# A nanobody against an MbcA/ParS/Xre antitoxin family protein

The target is an MbcA/ParS/Xre antitoxin family protein.

Target sequence: MTDLEILSSDVIALGNQLRAASLRALEIITVTDGELAEKLLQTFGNADFAASWLVLSQPHFNGKNPLEVLSGGQRDEVVNVLRRIQYGICA

Starting nanobody, numbered sequentially along the chain: QVQLQESGGGLVQAGGSLRLSCAVSGSTISDYIMGWYRQAPGKQREFVASIFDSGTTLYRDSVKGRFTISRDNAKNTVYLQMNSLKPEDTAVYYCNANDIPYSFGRPAENYWGQGTQVTVSS

Computed backbone of the complex, before any changes:
């Protein structure tokens, strides 16, 4: 097995762990804030894209991910960005 | 080769009911977040309902109380019970499966069915 093959396997495994955690976060939001969860699924068109957005750094949040912003209590900032994306302002 | 096959669509009068089915082959639905989306001509695809592997459900606000998502793991099938149907519910309904990747070295996957037409007449 080449060094690149080993690294590729490790990267996939770490990515899957992050994806699983992100989908768990989406489920927690579904239970605690159904309106936000609906907006996430509507905006991104499936659970995987919505969850991925929650854990990736965003320019809208100065390099923070949306989950960090939500955990900091700034729900309205996240909702405002989702509205912009949904209505085509920020794609 | 995971495949999703929707069925149960058709023509129904306003106020009526339909039950959509999504039969999954090539994998076990307990490994997925299952969902229903719909698309009317000229409109963006919109979220309808989702069910997590835990059983947690989520609904679009406009269908809440009228539609129920459920699953039968033994039949490997997801359902959408649609009651009190309205003309604005007319669309092609798509089943979606989002893989929950608990296995090392395996890429996450997202699958769509071919869709089933629901037409609600007044």
């Amino acid at each position: 097995m080449t060094d690149l093959e080993i690294l590729s396997s490790d990267v996939i495994a770490l990515g899957n762990q992050l994806r699983a955690a992100s989908l768990r976060a989406l489920e927690i939001i579904t239970v605690t804030d159904g309106e936000l969860a609906e907006k996430l699924l509507q905006t991104f068109g499936n659970a995987d894209f919505a969850a991925s957005w929650l854990v990736l750094s965003q320019p809208h949040f100065n390099g923070k991910n949306p989950l960090e912003v939500l955990s900091g209590g700034q729900r309205d900032e996240v909702v405002n960005v989702l509205r912009r994306i949904q209505y085509g302002i920020c794609a | 080769q995971v495949q999703l096959q929707e069925s149960g669509g058709g023509l129904v009068q306003a106020g009526g009911s339909l039950r959509l089915s999504c039969a999954v082959s090539g994998s076990t639905i307990s490994d997925y977040i299952m969902g229903w989306y719909r698309q009317a001509p000229g409109k963006q695809r919109e979220f309808v309902a989702s069910i997590f592997d835990s059983g947690t459900t989520l609904y679009r606000d406009s269908v809440k109380g009228r539609f129920t998502i459920s699953r039968d793991n033994a039949k490997n099938t997801v359902y959408l019970q649609m009651n009190s149907l309205k003309p604005e519910d007319t669309a092609v309904y798509y089943c979606n499966a989002n893989d929950i990747p608990y296995s090392f070295g395996r890429p996450a996957e997202n699958y769509w069915g071919q869709g089933t037409q629901v037409t609600v007449s007044s």

The structures and the effect of each change are computed predictions, not measurements.

## CDR2 and the target's helical face

Trial 1 introduces p.Leu58Phe in the binder's CDR2 loop. With this change in place, the binder is predicted to bind far worse than the starting design. Binder Leu58 rests against target Thr30, Gly34, Ala37 and Leu41, which lie along one side of a helix. Glycine and alanine leave room for a nonpolar side chain to approach closely, but the larger, rigid phenylalanine ring may not fit. The variant has no reliable modelled placement on the target, so this explanation is an inference from the starting complex.

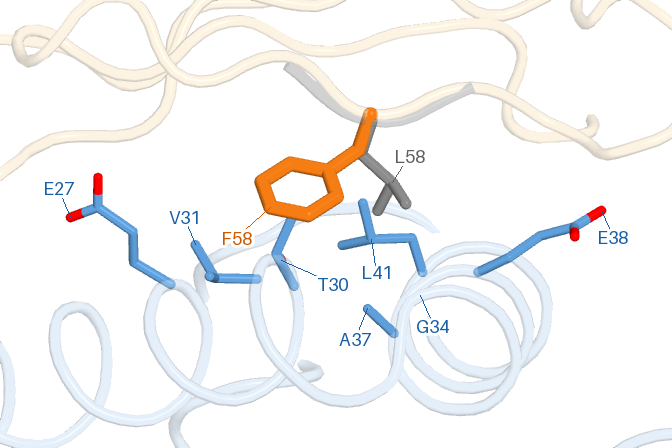
The p.Leu58Phe variant is overlaid on the earlier pose, with the old side chain gray, the new one orange, and target residues including Thr30, Gly34, Ala37 and Leu41 blue. Only one of the repeated predictions is pictured each time, with dashes for its possible hydrogen bonds; some don't hold up in repeat predictions, and the text doesn't count them.

Trial 2 changes the next CDR2 residue. In the p.Tyr59Asn variant, the predicted interaction stays about the same. Tyrosine only grazes target Glu38, and asparagine does likewise, which suggests that the ring contributes little to the interface. Elsewhere, binder Asn98 gains packing against target Asp48, binder Thr56 loses its packing against target Thr30, and binder Asp61 no longer lies close to the like-charged target Glu38. The change is not kept.

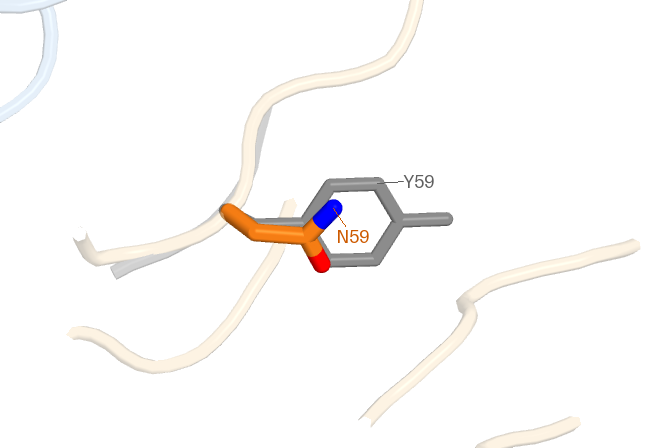
The p.Tyr59Asn change is shown, with no target residue near enough to be drawn.

Trial 3 combines p.Ser54Lys + p.Thr56Ile + p.Gly105Asp, and the set appears detrimental to predicted binding. In CDR2, binder Ser54 and Thr56 both hydrogen-bond to target Glu27, and Thr56 also packs against Glu27 and Thr30. Binder Gly105, in CDR3, just brushes target Ile12. The variant cannot be placed with confidence. Losing the short hydroxyl side chains may cost more than lysine's positive charge can recover near a glutamate, although the three changes cannot be judged separately.

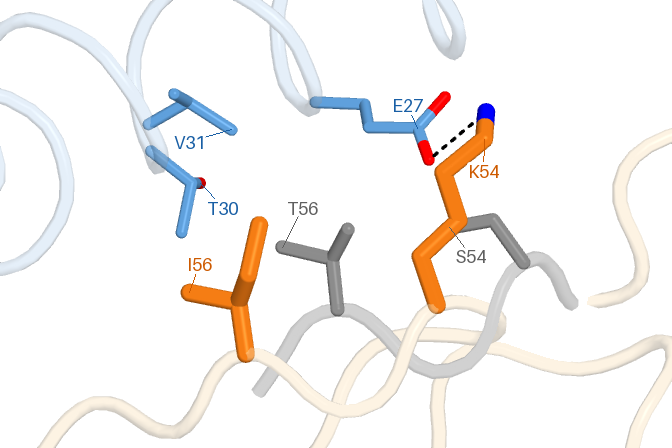
The p.Ser54Lys and p.Thr56Ile changes are shown beside target Glu27, Thr30 and Val31.

## The loops around target Leu23, Glu27 and Ala47

Trial 4 makes p.Ile100Phe in CDR3, and predicted binding suffers. Binder Ile100 lies at the edge of contact with target Arg19 and Leu23, whereas phenylalanine packs against Leu23. An aromatic ring on a leucine is ordinarily a reasonable pairing, so the contacts do not explain the loss. A closer contact need not make a better design.

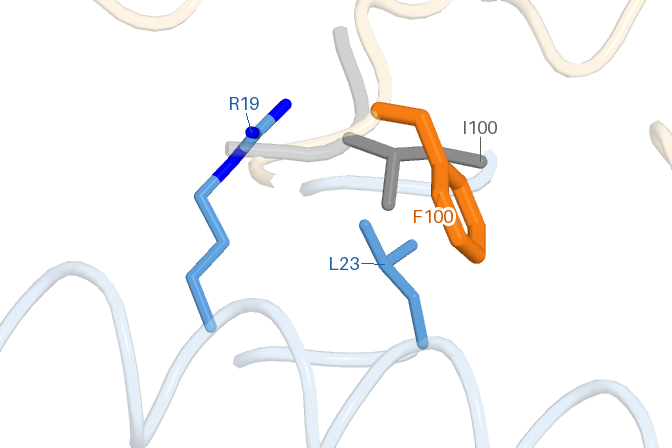
The p.Ile100Phe change is shown with target Arg19 and Leu23.

In trial 5, the p.Phe52Ile + p.Leu58Pro + p.Asp99Ile variant is predicted to bind far less tightly than the best design so far, which is still the starting nanobody. Binder Phe52 in CDR2 covers target Leu26, Glu27 and Thr30, next to the patch occupied by binder Leu58. In CDR3, the backbone of Asp99 hydrogen-bonds to target Arg19. No dependable complex emerges for the variant. Isoleucine lacks the broad face of phenylalanine, and proline can disrupt a strand, so there are several plausible causes and none is isolated.

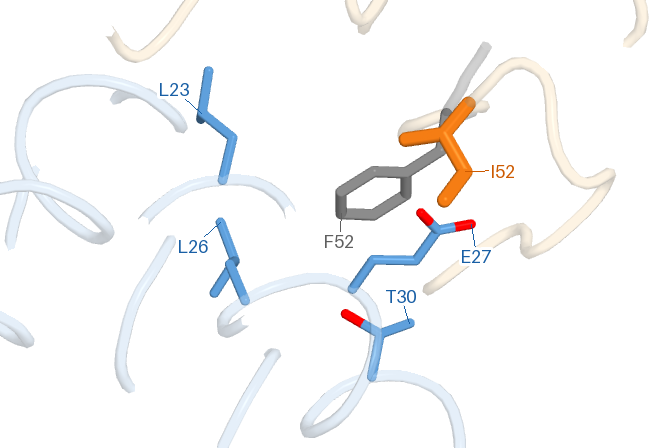
The p.Phe52Ile change is overlaid on the earlier pose beside target Leu23, Leu26, Glu27 and Thr30.

Trial 6 places p.Asn96Arg at the base of CDR3. With this change, the binder is expected to bind much worse. Binder Asn96 makes only marginal contact with Asn46 in a target loop, yet the arginine variant has no convincing bound arrangement. There may be too little room for a long, charged side chain, even though the original residue contributes little direct contact.

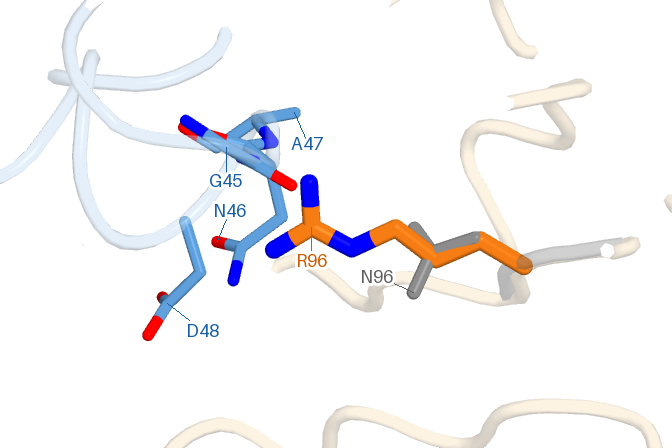
The p.Asn96Arg variant is overlaid on the earlier pose near target Gly45, Asn46, Ala47 and Asp48.

Trial 7 returns to CDR2. In the p.Thr56Arg variant, the modelled interaction is greatly weakened. Threonine hydrogen-bonds to target Glu27 while packing against Glu27 and Thr30, and with arginine the binder's position becomes uncertain. Arginine could in principle form a salt bridge with the glutamate, but a compact side chain at the proper distance probably matters more here than an opposite charge.

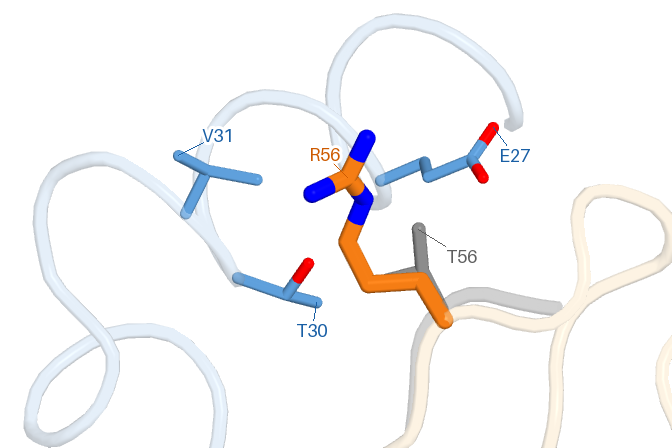
The p.Thr56Arg change is shown with target Glu27, Thr30 and Val31.

Trial 8 brings together p.Leu58Asn + p.Asn98Val + p.Phe104Pro, which appear highly detrimental to predicted binding. The first change puts a polar amide where binder Leu58 meets a largely nonpolar patch. In CDR3, binder Asn98 packs against target Ala47 and hydrogen-bonds to the backbone of Asp48, a bond that valine's side chain cannot make. Proline removes the ring that binder Phe104 lays on target Ala13. The variant yields no trustworthy pose, and any of these changes could contribute.

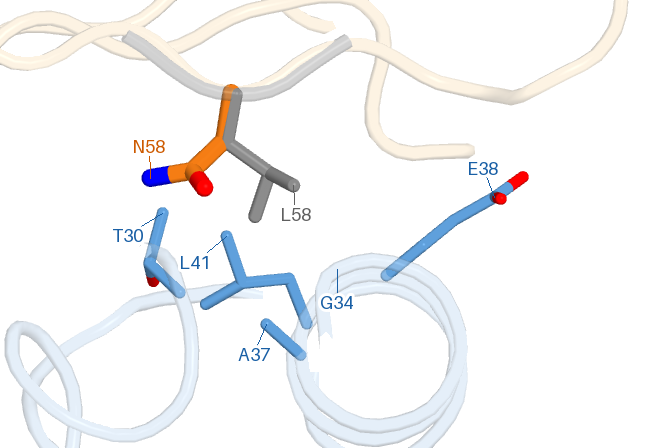
The p.Leu58Asn change is overlaid on the earlier pose with target Thr30, Gly34, Ala37, Glu38 and Leu41.

Trial 9 makes p.Asn98Arg alone, and predicted binding suffers severely. Binder Asn98 sits close enough to the target to lean on Ala47 and bond to the Asp48 backbone. Arginine is probably too long for that geometry, whatever attraction the aspartate's charge offers. Its own contacts are unknown because the complex is not reliably modelled.

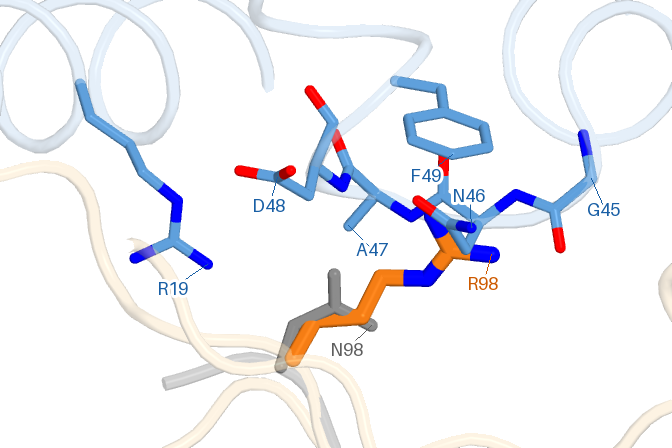
The p.Asn98Arg variant is overlaid on the earlier pose among target residues including Asn46, Ala47, Asp48 and Phe49.

In trial 10, the p.Ser54Asn + p.Tyr59Phe + p.Asn110Pro variant is predicted to bind much less tightly than the best design so far. Binder Ser54 hydrogen-bonds to target Glu27, while binder Tyr59 only skims target Glu38, and Asn110 in CDR3 only skims target Asn46 and Asp48. The variant settles into no clear pose. Asparagine might misalign the bond to Glu27, or proline might distort CDR3, but the trial cannot distinguish these possibilities.

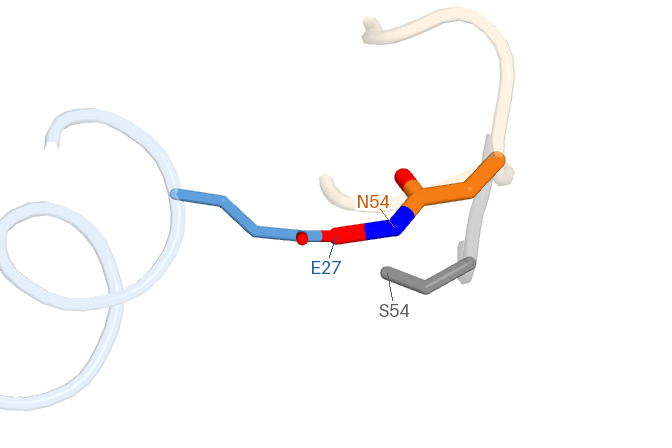
The p.Ser54Asn change is shown next to target Glu27.

Trial 11 introduces p.Ile33Ala + p.Asp99Ser + p.Ser103Gly. With these in place, the binder is expected to bind worse. Binder Ile33 in CDR1 spans target Leu23 and Ala47, whereas alanine makes no lasting contact. In CDR3, Ser99 retains the backbone hydrogen bond to target Arg19, and the Gly103 backbone bonds to target Asn16, which serine only grazed. Binder Asn98 also gains a bond to the target Ala47 backbone and packing against Asp48. Lost nonpolar packing at position 33 may outweigh these gains, although that change is not tested alone.

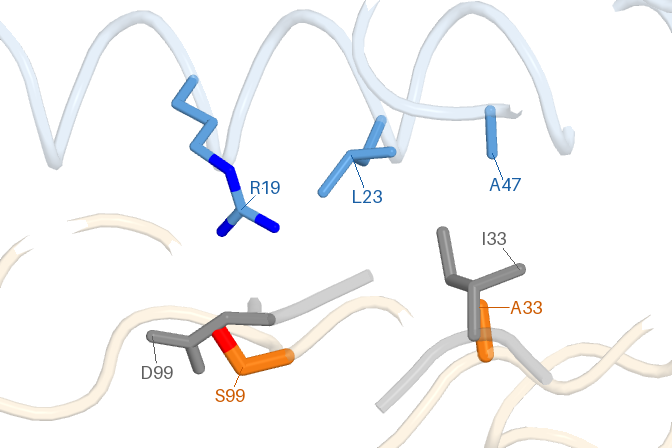
The p.Ile33Ala and p.Asp99Ser changes are shown with target Arg19, Leu23 and Ala47.

Trial 12 involves CDR2 and CDR3. In the p.Phe52Tyr + p.Thr57Ser + p.Tyr102Phe variant, the predicted interaction is greatly weakened. Binder Thr57 scarcely reaches target Thr30, and binder Tyr102 has no consistent target contact. Suspicion therefore falls on position 52, where an added hydroxyl may be hard to accommodate against target Leu26, Glu27 and Thr30. This remains tentative, since the variant's placement is unreliable and the other changes could alter loop shape. The starting nanobody remains the best design so far.

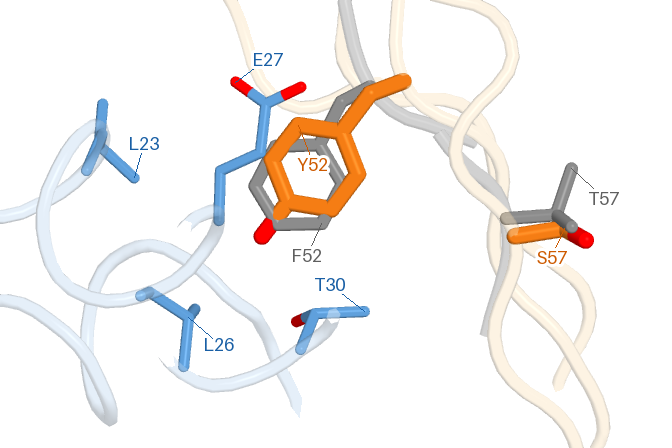
The p.Phe52Tyr and p.Thr57Ser changes are shown with target Leu23, Leu26, Glu27 and Thr30.

## The helical surfaces around target Asn16 and Gly34

Trial 13 combines p.Ser54Thr + p.Ser103Asp + p.Phe104Tyr, and the set appears beneficial to predicted binding. Binder Thr54 keeps the hydrogen bond to target Glu27 and now packs against it too, as threonine's extra methyl group might allow. Binder Asp103, like the serine before it, only brushes target Asn16. Binder Tyr104 extends the packing from target Ala13 to Asn16 and Gln17, while its backbone hydrogen-bonds to Asn16 and to the Ala13 backbone.

In the framework, binder Arg60 gains packing against target Glu38, and binder Asp61 is no longer close to that like charge. The fuller contacts at positions 54 and 104 are plausible sources of the gain, but the credit belongs to the set. All three changes are carried forward.

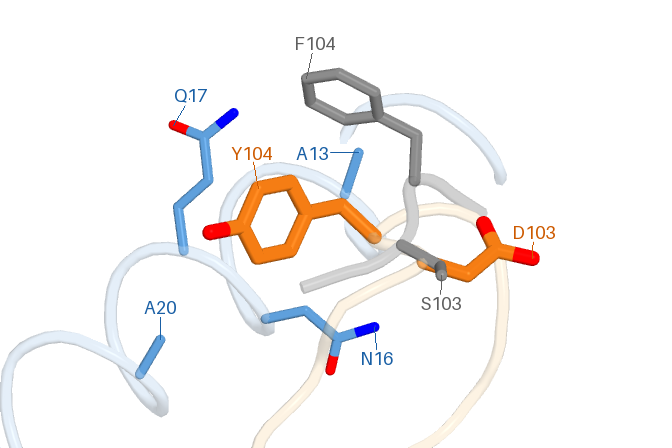
The p.Ser103Asp and p.Phe104Tyr changes are shown with target Ala13, Asn16, Gln17 and Ala20.

In trial 14, the p.Leu58Asn + p.Asp99Ile + p.Tyr104Val variant is predicted to bind far less tightly than the updated best design so far. Asparagine again replaces the binder leucine facing target Gly34 and Ala37, and valine is unlikely to cover target Ala13, Asn16 and Gln17 as tyrosine does. The backbone bond from binder position 99 to target Arg19 could survive a change of side chain, but without a credible pose its fate is unknown. No single change can be blamed.

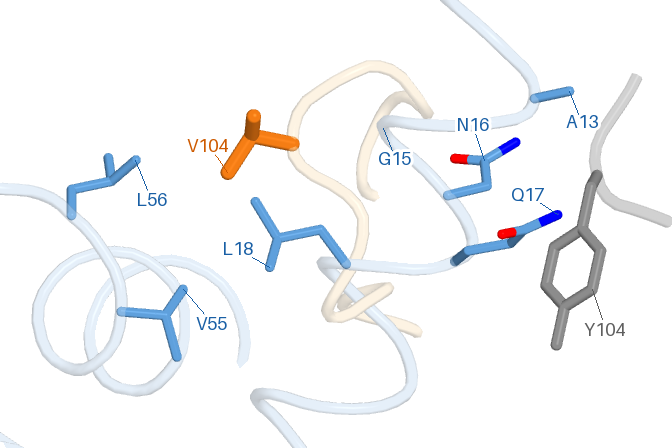
The p.Tyr104Val change is overlaid on the earlier pose near target residues including Ala13, Asn16 and Gln17.

Trial 15 introduces p.Leu58Tyr alone, and predicted binding suffers heavily. Leucine packs against target Thr30, Gly34, Ala37 and Leu41, whereas the tyrosine variant cannot be positioned reliably. Together with phenylalanine in trial 1, this suggests that the patch accommodates a branched aliphatic side chain much better than an aromatic ring.

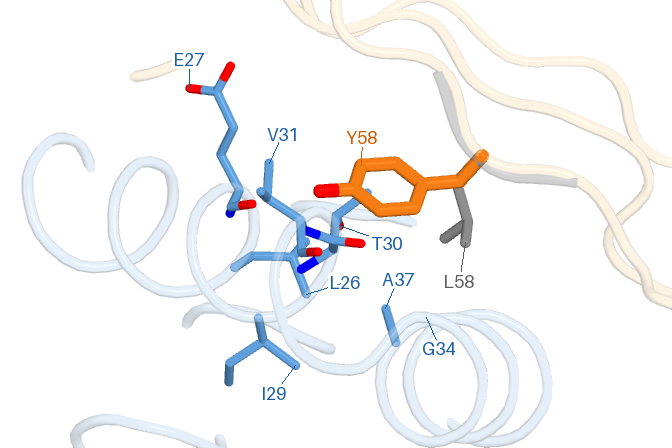
The p.Leu58Tyr variant is overlaid on the earlier pose near target residues including Thr30, Val31, Gly34 and Ala37.

Trial 16 makes p.Asp99Arg in CDR3. With this change in place, the binder is predicted to bind better. Position 99 loses its backbone hydrogen bond to target Arg19, and the new arginine only grazes target Leu23. The gains lie elsewhere: binder Ile100 now packs against target Ala20, and binder Asn110 against target Asn46. Charge pairing does not explain the result, since a positive residue replaces a negative one near a target arginine. The change may instead let CDR3 settle differently on the target. It is kept.

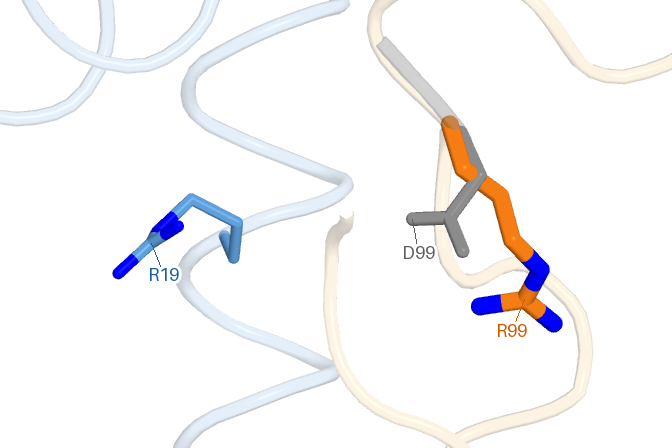
The p.Asp99Arg change is shown beside target Arg19.

## The whole interface

The best design overall carries p.Ser54Thr + p.Asp99Arg + p.Ser103Asp + p.Phe104Tyr. It is predicted to bind far better than the starting nanobody, and its interface is modelled with confidence.

Final sequence: QVQLQESGGGLVQAGGSLRLSCAVSGSTISDYIMGWYRQAPGKQREFVASIFDTGTTLYRDSVKGRFTISRDNAKNTVYLQMNSLKPEDTAVYYCNANRIPYDYGRPAENYWGQGTQVTVSS

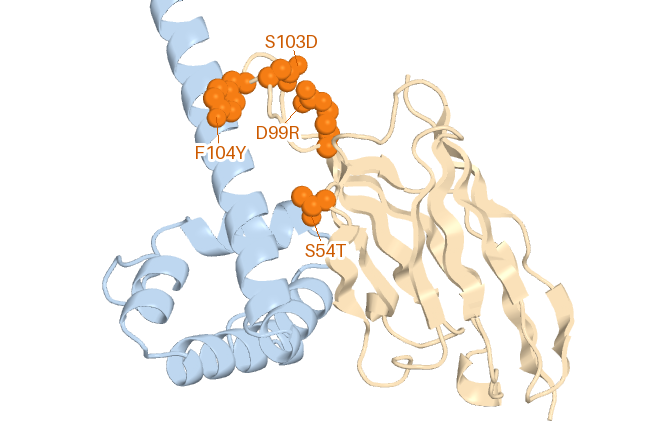
The final complex is shown with the target pale blue, the binder pale orange, and the side chains that differ from the start as orange spheres.

The predictions favor a binder whose CDR2 fits closely against the target's helices. Binder Phe52 supplies a nonpolar ring over target Leu26, Glu27 and Thr30, and binder Leu58 supplies a medium-sized aliphatic side chain over target Gly34 and Ala37. Short hydroxyl side chains at binder positions 54 and 56, both threonine in the best design, engage target Glu27. Alongside them, binder Ile33 gives nonpolar contact with target Leu23 and Ala47, and framework residues Tyr37, Phe47 and Arg60 meet the target between Glu38 and Gly45.

In CDR3, the predictions favor compact asparagines at positions 96 and 98, isoleucine at 100, and arginine over aspartate at 99, apparently for an indirect benefit. Binder Pro101 and an aromatic residue at 104 cover the helix around target Asn16, with tyrosine supported as part of a combined change.

The clearest things to avoid are aromatic rings at binder position 58, phenylalanine at 100, and arginine at 56, 96 or 98, even where a target carboxylate lies nearby. Shrinking Ile33, replacing Phe52 and introducing prolines are also suspect, though the evidence comes only from combinations. Across this surface, the predictions appear to reward side-chain size and shape more than simple charge matching.